Side-chain changes in a minibinder against a CdiI immunity protein

The target is a CdiI immunity protein domain-containing protein from Erwiniaceae.

Target sequence: MDTDTSKPCEPDTVIIINFGQDCDLIDEDCDFSTLLYDYLKTATPFSLRQLLANLNEIENQDDGYEVILARYNGEFTPCRWDMTPSEWVSTVRALTVEYLISNGHSANFSEF

Starting binder sequence: SSEIERNEAEARRLMREIEKNPGNIELYDRAKKLFVYMFFIRREAEGLSGPRALYLVSKSGEISDELRIFLRKILKQ

Predicted structure:
């Protein structure tokens, strides 16, 4: 991942739309699980596997958390949910895998 | 002139199509990507001045709010 917003990637959707500054328009309480499951049930399995690839890249990249904070600026604020950036990424990855498997889909992202 | 207006019209068309077929998840993906694209255009415009920049900021904000309100409606179903 890098900070060049002319290169779209799947975290753009979940972070900006579901977890961004206006997330209370989706859920008045800004409940983490409610916001996340709204994203998961409105994303294709292909997009969810792209998300997994991107989150895995962030976790294994030396400057990954600095990049995700910089790319999304004020839209990525995990502290609103009492999370560090690494906790947010790890939690979303785990719940995305669980969602894919529970719905009969592969969580394999090697195609990316 | 009107890339934002075309994207706005397409986003509204997609939301209407989703209402007709809420099980077609591909339509949500397409709508979300348009809104993200318009969001980044708005961020770029916020660093500029003049009536076109103000128009882009306002228009992008309207569509972004519409998507989130639409998603709230779907979530409650």
């Amino acid at each position: 991942m890098d900070t060049d917003t002319s290169k779209p990637c799947e975290p753009d959707t979940v972070i900006i739309i579901n977890f961004g500054q206006d997330c209370d328009l989706i859920d008045e309480d800004c409940d983490f699980s409610t916001l996340l499951y709204d994203y998961l049930k409105t994303a294709t399995p292909f997009s969810l596997r792209q998300l997994l690839a991107n989150l895995n890249e962030i976790e294994n990249q030396d400057d990954g958390y600095e990049v995700i904070l910089a790319r999304y600026n004020g839209e990525f604020t995990p502290c609103r949910w009492d999370m560090t950036p690494s906790e947010w990424v790890s939690t979303v990855r785990a719940l995305t895998v669980e969602y894919l498997i529970s719905n009969g889909h592969s969580a394999n992202f090697s195609e990316f | 002139s009107s890339e934002i207006e075309r994207n706005e019209a397409e986003a509204r068309r997609l939301m209407r199509e989703i209402e007709k077929n809420p099980g077609n998840i591909e339509l949500y993906d397409r709508a979300k990507k348009l809104f993200v694209y318009m969001f980044f255009i708005r961020r770029e415009a916020e660093g500029l001045s003049g009536p076109r920049a103000l128009y882009l900021v306002s228009k992008s904000g309207e569509i972004s709010d519409e998507l989130r309100i639409f998603l709230r409606k779907i979530l409650k179903q």

Every structure and outcome described here comes from computation, not from measurement.

1. With asparagine in place of Phe40 and leucine in place of Ile74, the binder is predicted to perform like the starting design, which remains the reference. Phe40 rests against target Thr5, Asp12 and Ile16, whereas asparagine only grazes Thr5 and Ile16. Position 74 makes no lasting contact in either form. The ring at 40 therefore seems dispensable.

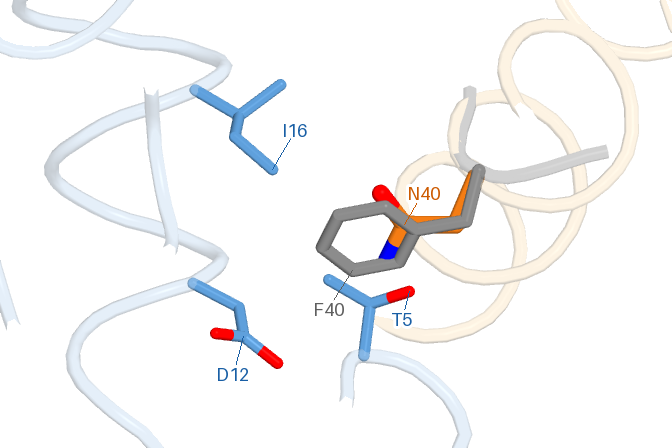
Asparagine in place of Phe40 beside target Thr5, Asp12 and Ile16, with the old side chain gray, the new one orange and target residues blue. In every panel, a dashed line is a polar contact in that particular model; a bond that most other predictions lack is treated as absent in the text.

2. Versus the reference, a mutant with alanine in place of Phe39 and tyrosine in place of Phe40 is predicted to bind worse. Alanine gives up the ring's contacts with target Ile16 and Glu75, while Tyr40 lies against target Thr5 and Ser6, away from Ile16. Since position 40 tolerates asparagine, the loss at 39 is the likelier cause.

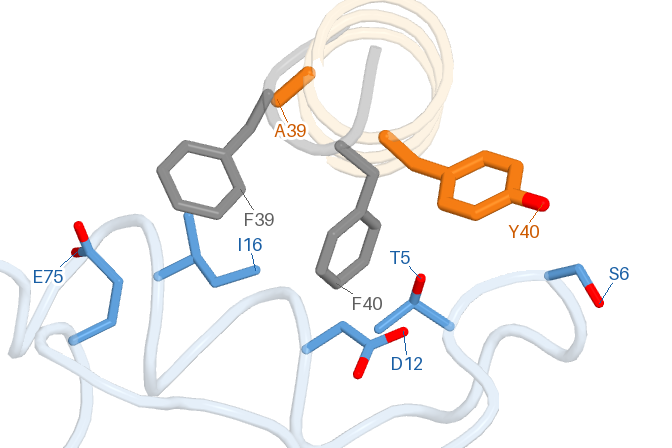
Alanine in place of Phe39 and tyrosine in place of Phe40, with target Thr5, Ser6, Asp12, Ile16 and Glu75.

3. Once alanine replaces Asp29 and valine replaces Arg68, predicted binding is looser. Asp29's hydrogen bonds to target Thr44 and Ser47 vanish. Arg68 lies across target Ile17, Leu25 and Ile26, forms a salt bridge with Asp22 and hydrogen-bonds to the backbone of Ile16 and Ile17; valine merely brushes Leu25. Either loss could explain the result.

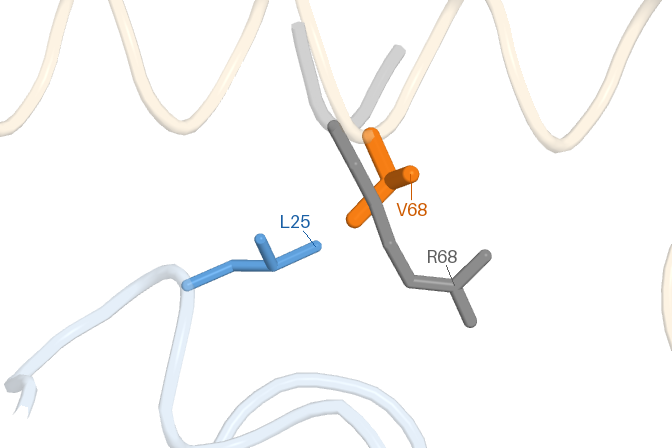
Valine in place of Arg68 near target Leu25, with the old binder laid onto the new pose.

4. With tryptophan in place of Val36 and tyrosine in place of Phe39, the binder is predicted to fall far below the reference. No reliable bound arrangement emerges, so new contacts cannot be read. Val36 fits against target Asp12, Thr13 and Ile17, and a bulky indole there may hold the two surfaces apart.

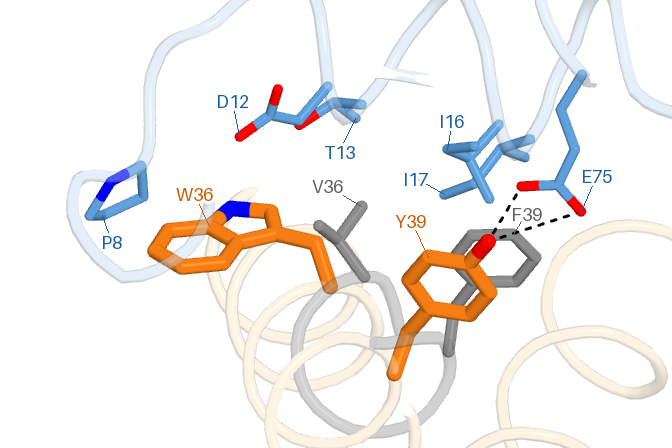
Tryptophan in place of Val36 and tyrosine in place of Phe39, with target Pro8, Asp12, Thr13, Ile16, Ile17 and Glu75.

5. Against the reference, glutamine in place of Lys32 with isoleucine in place of Phe39 gives far weaker predicted binding. Lys32 lies along target Thr13 and Ile17 and hydrogen-bonds to Thr42 and the backbone of Tyr39. Neither new side chain keeps a stable contact, the binder shifts, and its Ile25 and Tyr28 leave target Thr42. Both replacements may lack the necessary reach.

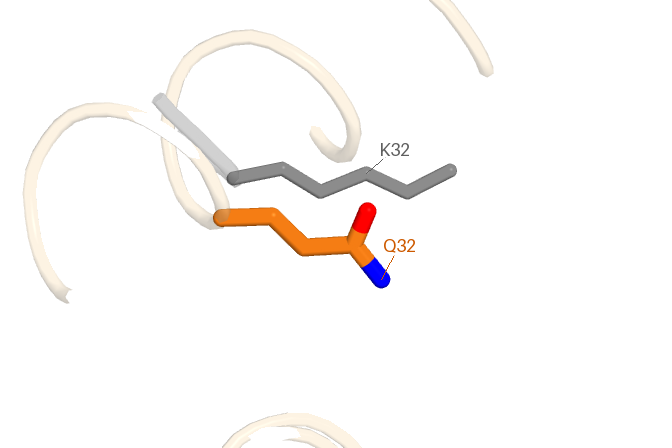
Glutamine in place of Lys32, with the old binder laid onto the new pose and no target residue close enough to draw.

6. When tryptophan replaces Phe40 and methionine replaces Arg68, the binder is predicted to hold the target as before, and the reference stands. Trp40 meets target Thr5, Ile16 and Tyr72. Methionine keeps only the contact with target Ile17, suggesting that arginine's salt bridge and hydrogen bonds are not essential.

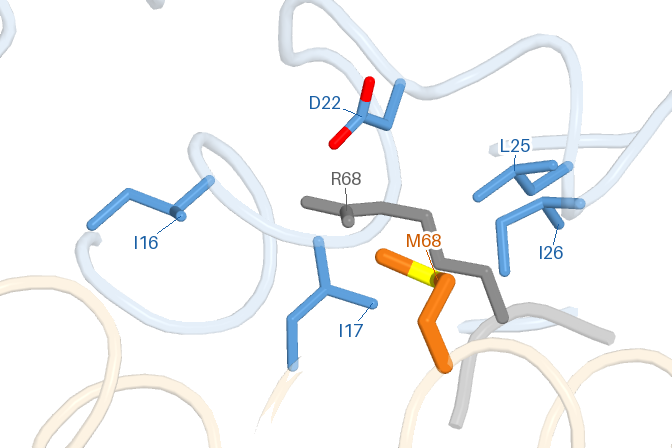
Methionine in place of Arg68, with target Ile16, Ile17, Asp22, Leu25 and Ile26.

7. With arginine in place of Lys32 and phenylalanine in place of Arg68, the binder is predicted to outperform the reference. Arg32 keeps hydrogen bonds to target Thr42 and extends its packing to target Tyr39 and Ala43. Phe68 covers target Ile17, Leu25 and Ile26, a nonpolar patch well suited to a ring, and binder Arg72 gains a salt bridge with target Asp38. Neither change can be credited alone; both are carried into the new reference.

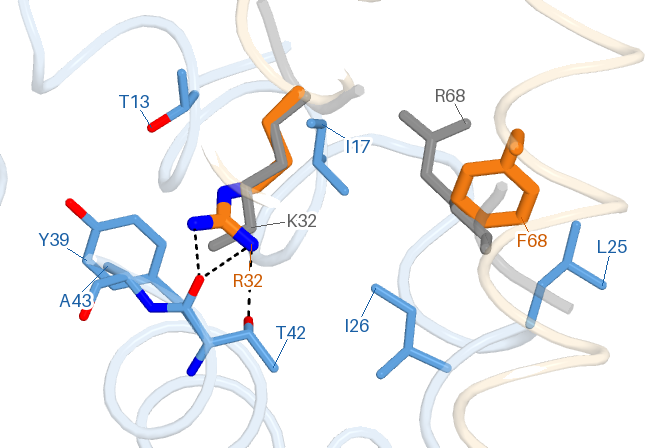
Arginine in place of Lys32 and phenylalanine in place of Arg68, with target Thr13, Ile17, Leu25, Ile26, Tyr39, Thr42 and Ala43.

8. Versus this reference, arginine in place of Asp29 with histidine in place of Arg43 is predicted to bind far worse, yielding no dependable complex. Asp29 sits near the like-charged target Glu10, so reversing its charge might seem attractive. Yet arginine cannot accept hydrogen bonds from target Thr44 and Ser47 as aspartate can, and histidine is poorly suited to replace Arg43's salt bridge with target Glu75.

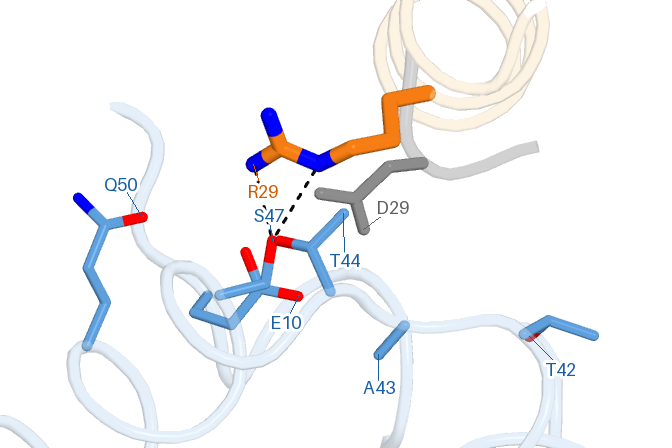
Arginine in place of Asp29, with target Glu10, Thr42, Ala43, Thr44, Ser47 and Gln50.

9. Once valine replaces Phe68 and histidine replaces Arg72, the modelled grip loosens. Valine makes no lasting contact with the nonpolar patch, probably because it is too short. His72 touches target Leu25 and Ile26 but lacks the salt bridge to Asp38, which may add to the loss.

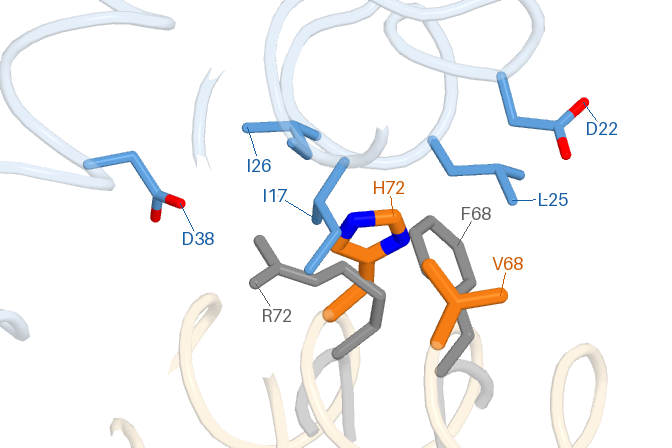
Valine in place of Phe68 and histidine in place of Arg72, with target Ile17, Asp22, Leu25, Ile26 and Asp38.

10. With asparagine in place of Asp29 and alanine in place of Val36, the binder is predicted to underperform the reference by a wide margin. Asn29 still touches target Thr44 but hydrogen-bonds to neither it nor Ser47, and binder Arg32 loses its bond to the backbone of target Thr42. Ala36 retains valine's partners, target Asp12 and Thr13. The contacts thus point toward position 29, although the smaller alanine may contribute.

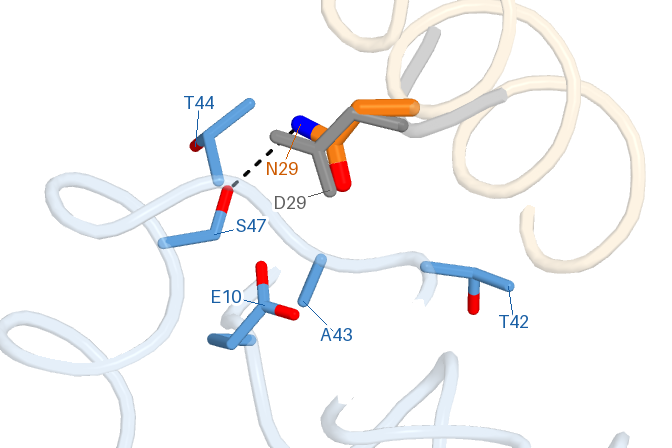
Asparagine in place of Asp29, with target Glu10, Thr42, Ala43, Thr44 and Ser47.

11. Compared with the reference, valine in place of Asp29 with tryptophan in place of Phe68 is expected to bind worse. Trp68 still covers the nonpolar patch and also reaches target Asp22. Val29 only skims target Thr42, Ala43, Thr44 and Ser47, and its side chain cannot hydrogen-bond, making it the more probable cause.

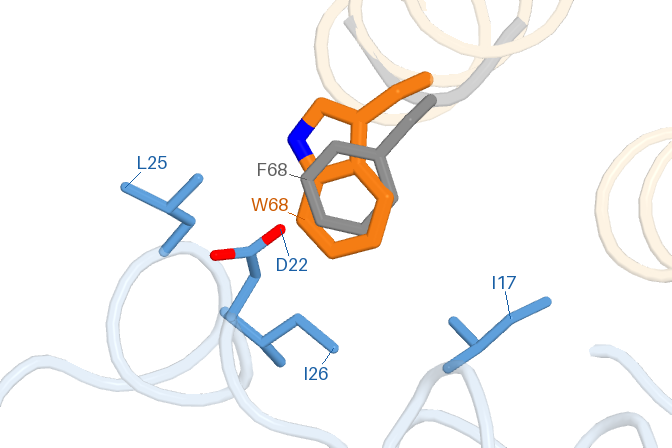
Tryptophan in place of Phe68, with target Ile17, Asp22, Leu25 and Ile26.

12. When glutamine replaces Glu26 and arginine replaces Phe39, predicted binding is far looser. Gln26 all but loses contact with target Thr44. Arg39 touches target Ile16 and Gln21 and forms a salt bridge with Glu75, but the binder shifts and its Asp29 loses a hydrogen bond to target Thr44. A new ion pair apparently cannot offset the disturbed fit.

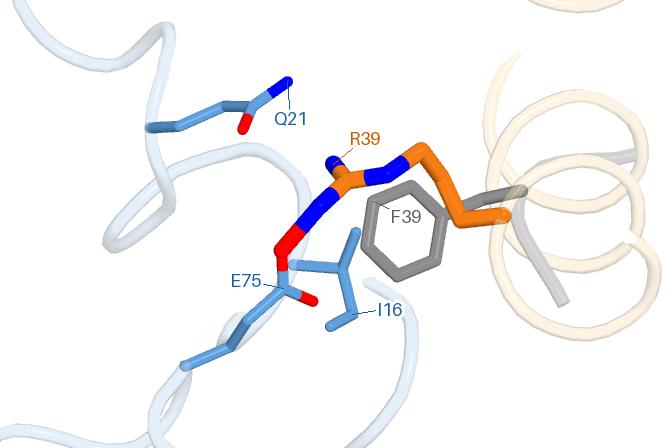
Arginine in place of Phe39, with target Ile16, Gln21 and Glu75.

13. With tyrosine in place of Arg32 and methionine in place of Phe40, the binder is predicted to match the reference, which is retained. Met40 keeps all of phenylalanine's partners. Tyr32 lies against target Ile17 and Thr42 without arginine's hydrogen bonds. Two gains may compensate: a backbone hydrogen bond from binder Asp29 to target Thr42, and a salt bridge from binder Lys33 to target Glu10.

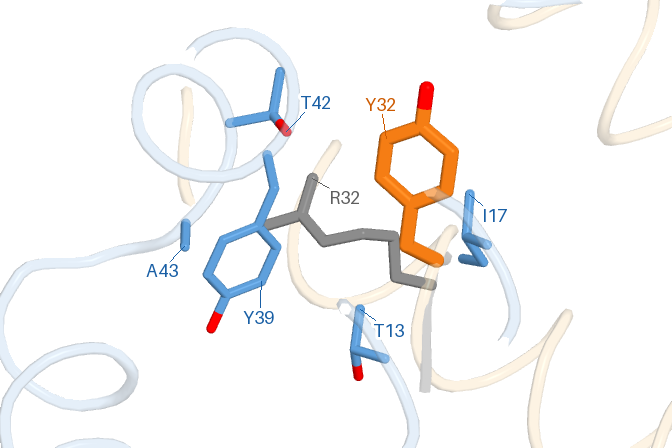
Tyrosine in place of Arg32, with target Thr13, Ile17, Tyr39, Thr42 and Ala43.

14. Versus the reference, tyrosine in place of both Phe35 and Phe39 is predicted to bind better. Tyr35 adds target Ile16 to the existing contact with Ile17. Binder Tyr39 keeps the ring against target Ile16 and Glu75 and adds a hydrogen bond to Glu75, while binder Arg43 gives up its salt bridge there and meets target Asn73. Either change may supply the gain, and both enter the new reference. Tyrosine's acceptance at 39 also implicates Trp36 in mutant 4.

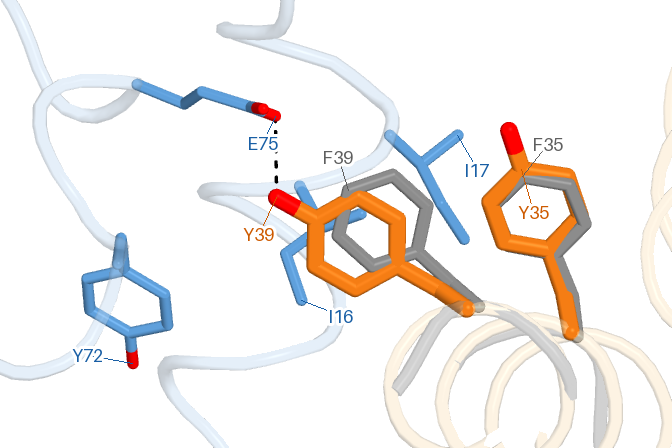
Tyrosine in place of Phe35 and Phe39, with target Ile16, Ile17, Tyr72 and Glu75.

15. Once histidine replaces Ile25 and alanine replaces Leu34, the binder is predicted to hold the target far more loosely. His25 keeps contact with target Thr42 and Thr44 and adds a hydrogen bond to the backbone of Lys41; position 34 has no stable target contact either way. These local contacts do not explain the drop, though binder Tyr39, Phe40 and Phe68 each lose a partner farther away.

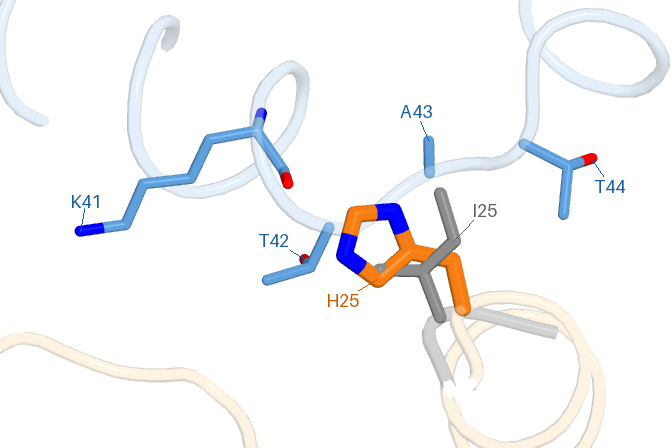
Histidine in place of Ile25, with target Lys41, Thr42, Ala43 and Thr44.

16. With phenylalanine in place of Tyr28 and histidine in place of Lys33, the binder is predicted to perform like the reference, and neither change is kept. Phe28 still rests on target Thr42, so the hydroxyl seems unnecessary. His33 hydrogen-bonds to target Glu10 and meets Thr13, both of which lysine only grazes, without evident benefit.

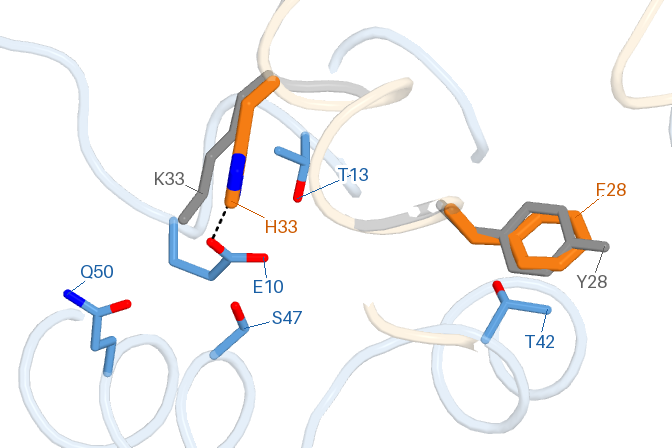
Phenylalanine in place of Tyr28 and histidine in place of Lys33, with target Glu10, Thr13, Thr42, Ser47 and Gln50.

The best design is mutant 14, carrying Arg32, Tyr35, Tyr39 and Phe68. Its interface is modelled with confidence, and it is predicted to bind far better than the starting design.

Final binder sequence: SSEIERNEAEARRLMREIEKNPGNIELYDRARKLYVYMYFIRREAEGLSGPRALYLVSKSGEISDELFIFLRKILKQ

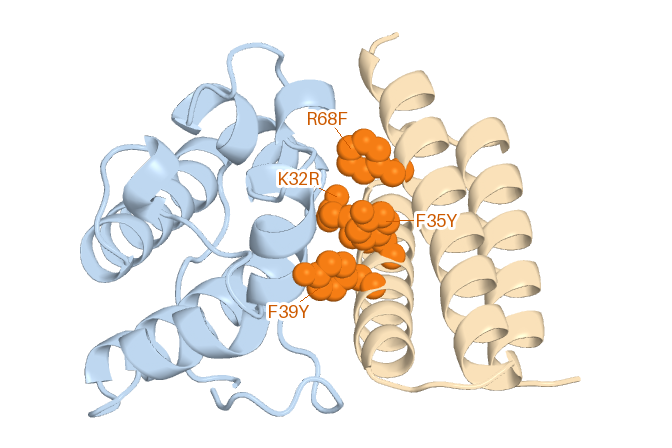
The final complex, with the target pale blue, the binder pale orange and side chains that differ from the start as orange spheres.

For this target, the predictions favor aromatic cover over Ile16, Ile17, Leu25 and Ile26, supplied by tyrosines at binder positions 35 and 39 and phenylalanine at 68, with the hydroxyl at 39 reaching target Glu75. They also favor Asp29 bonding to target Thr44 and Ser47, despite the nearby Glu10, and a large side chain at 32, with arginine spanning target Ile17 and Thr42. Binder Ile25, the compact Val36 and Arg72, paired with target Asp38, appear worth keeping, whereas position 40 accepts varied side chains.

Because the changes come in pairs, the cautions are inferences. The predictions disfavor replacing Asp29, even with asparagine, removing the ring at 39, putting glutamine at 32, making 36 much larger or smaller, and shortening 68 to valine. An added hydrogen bond or salt bridge offers little when existing contacts are lost along with it.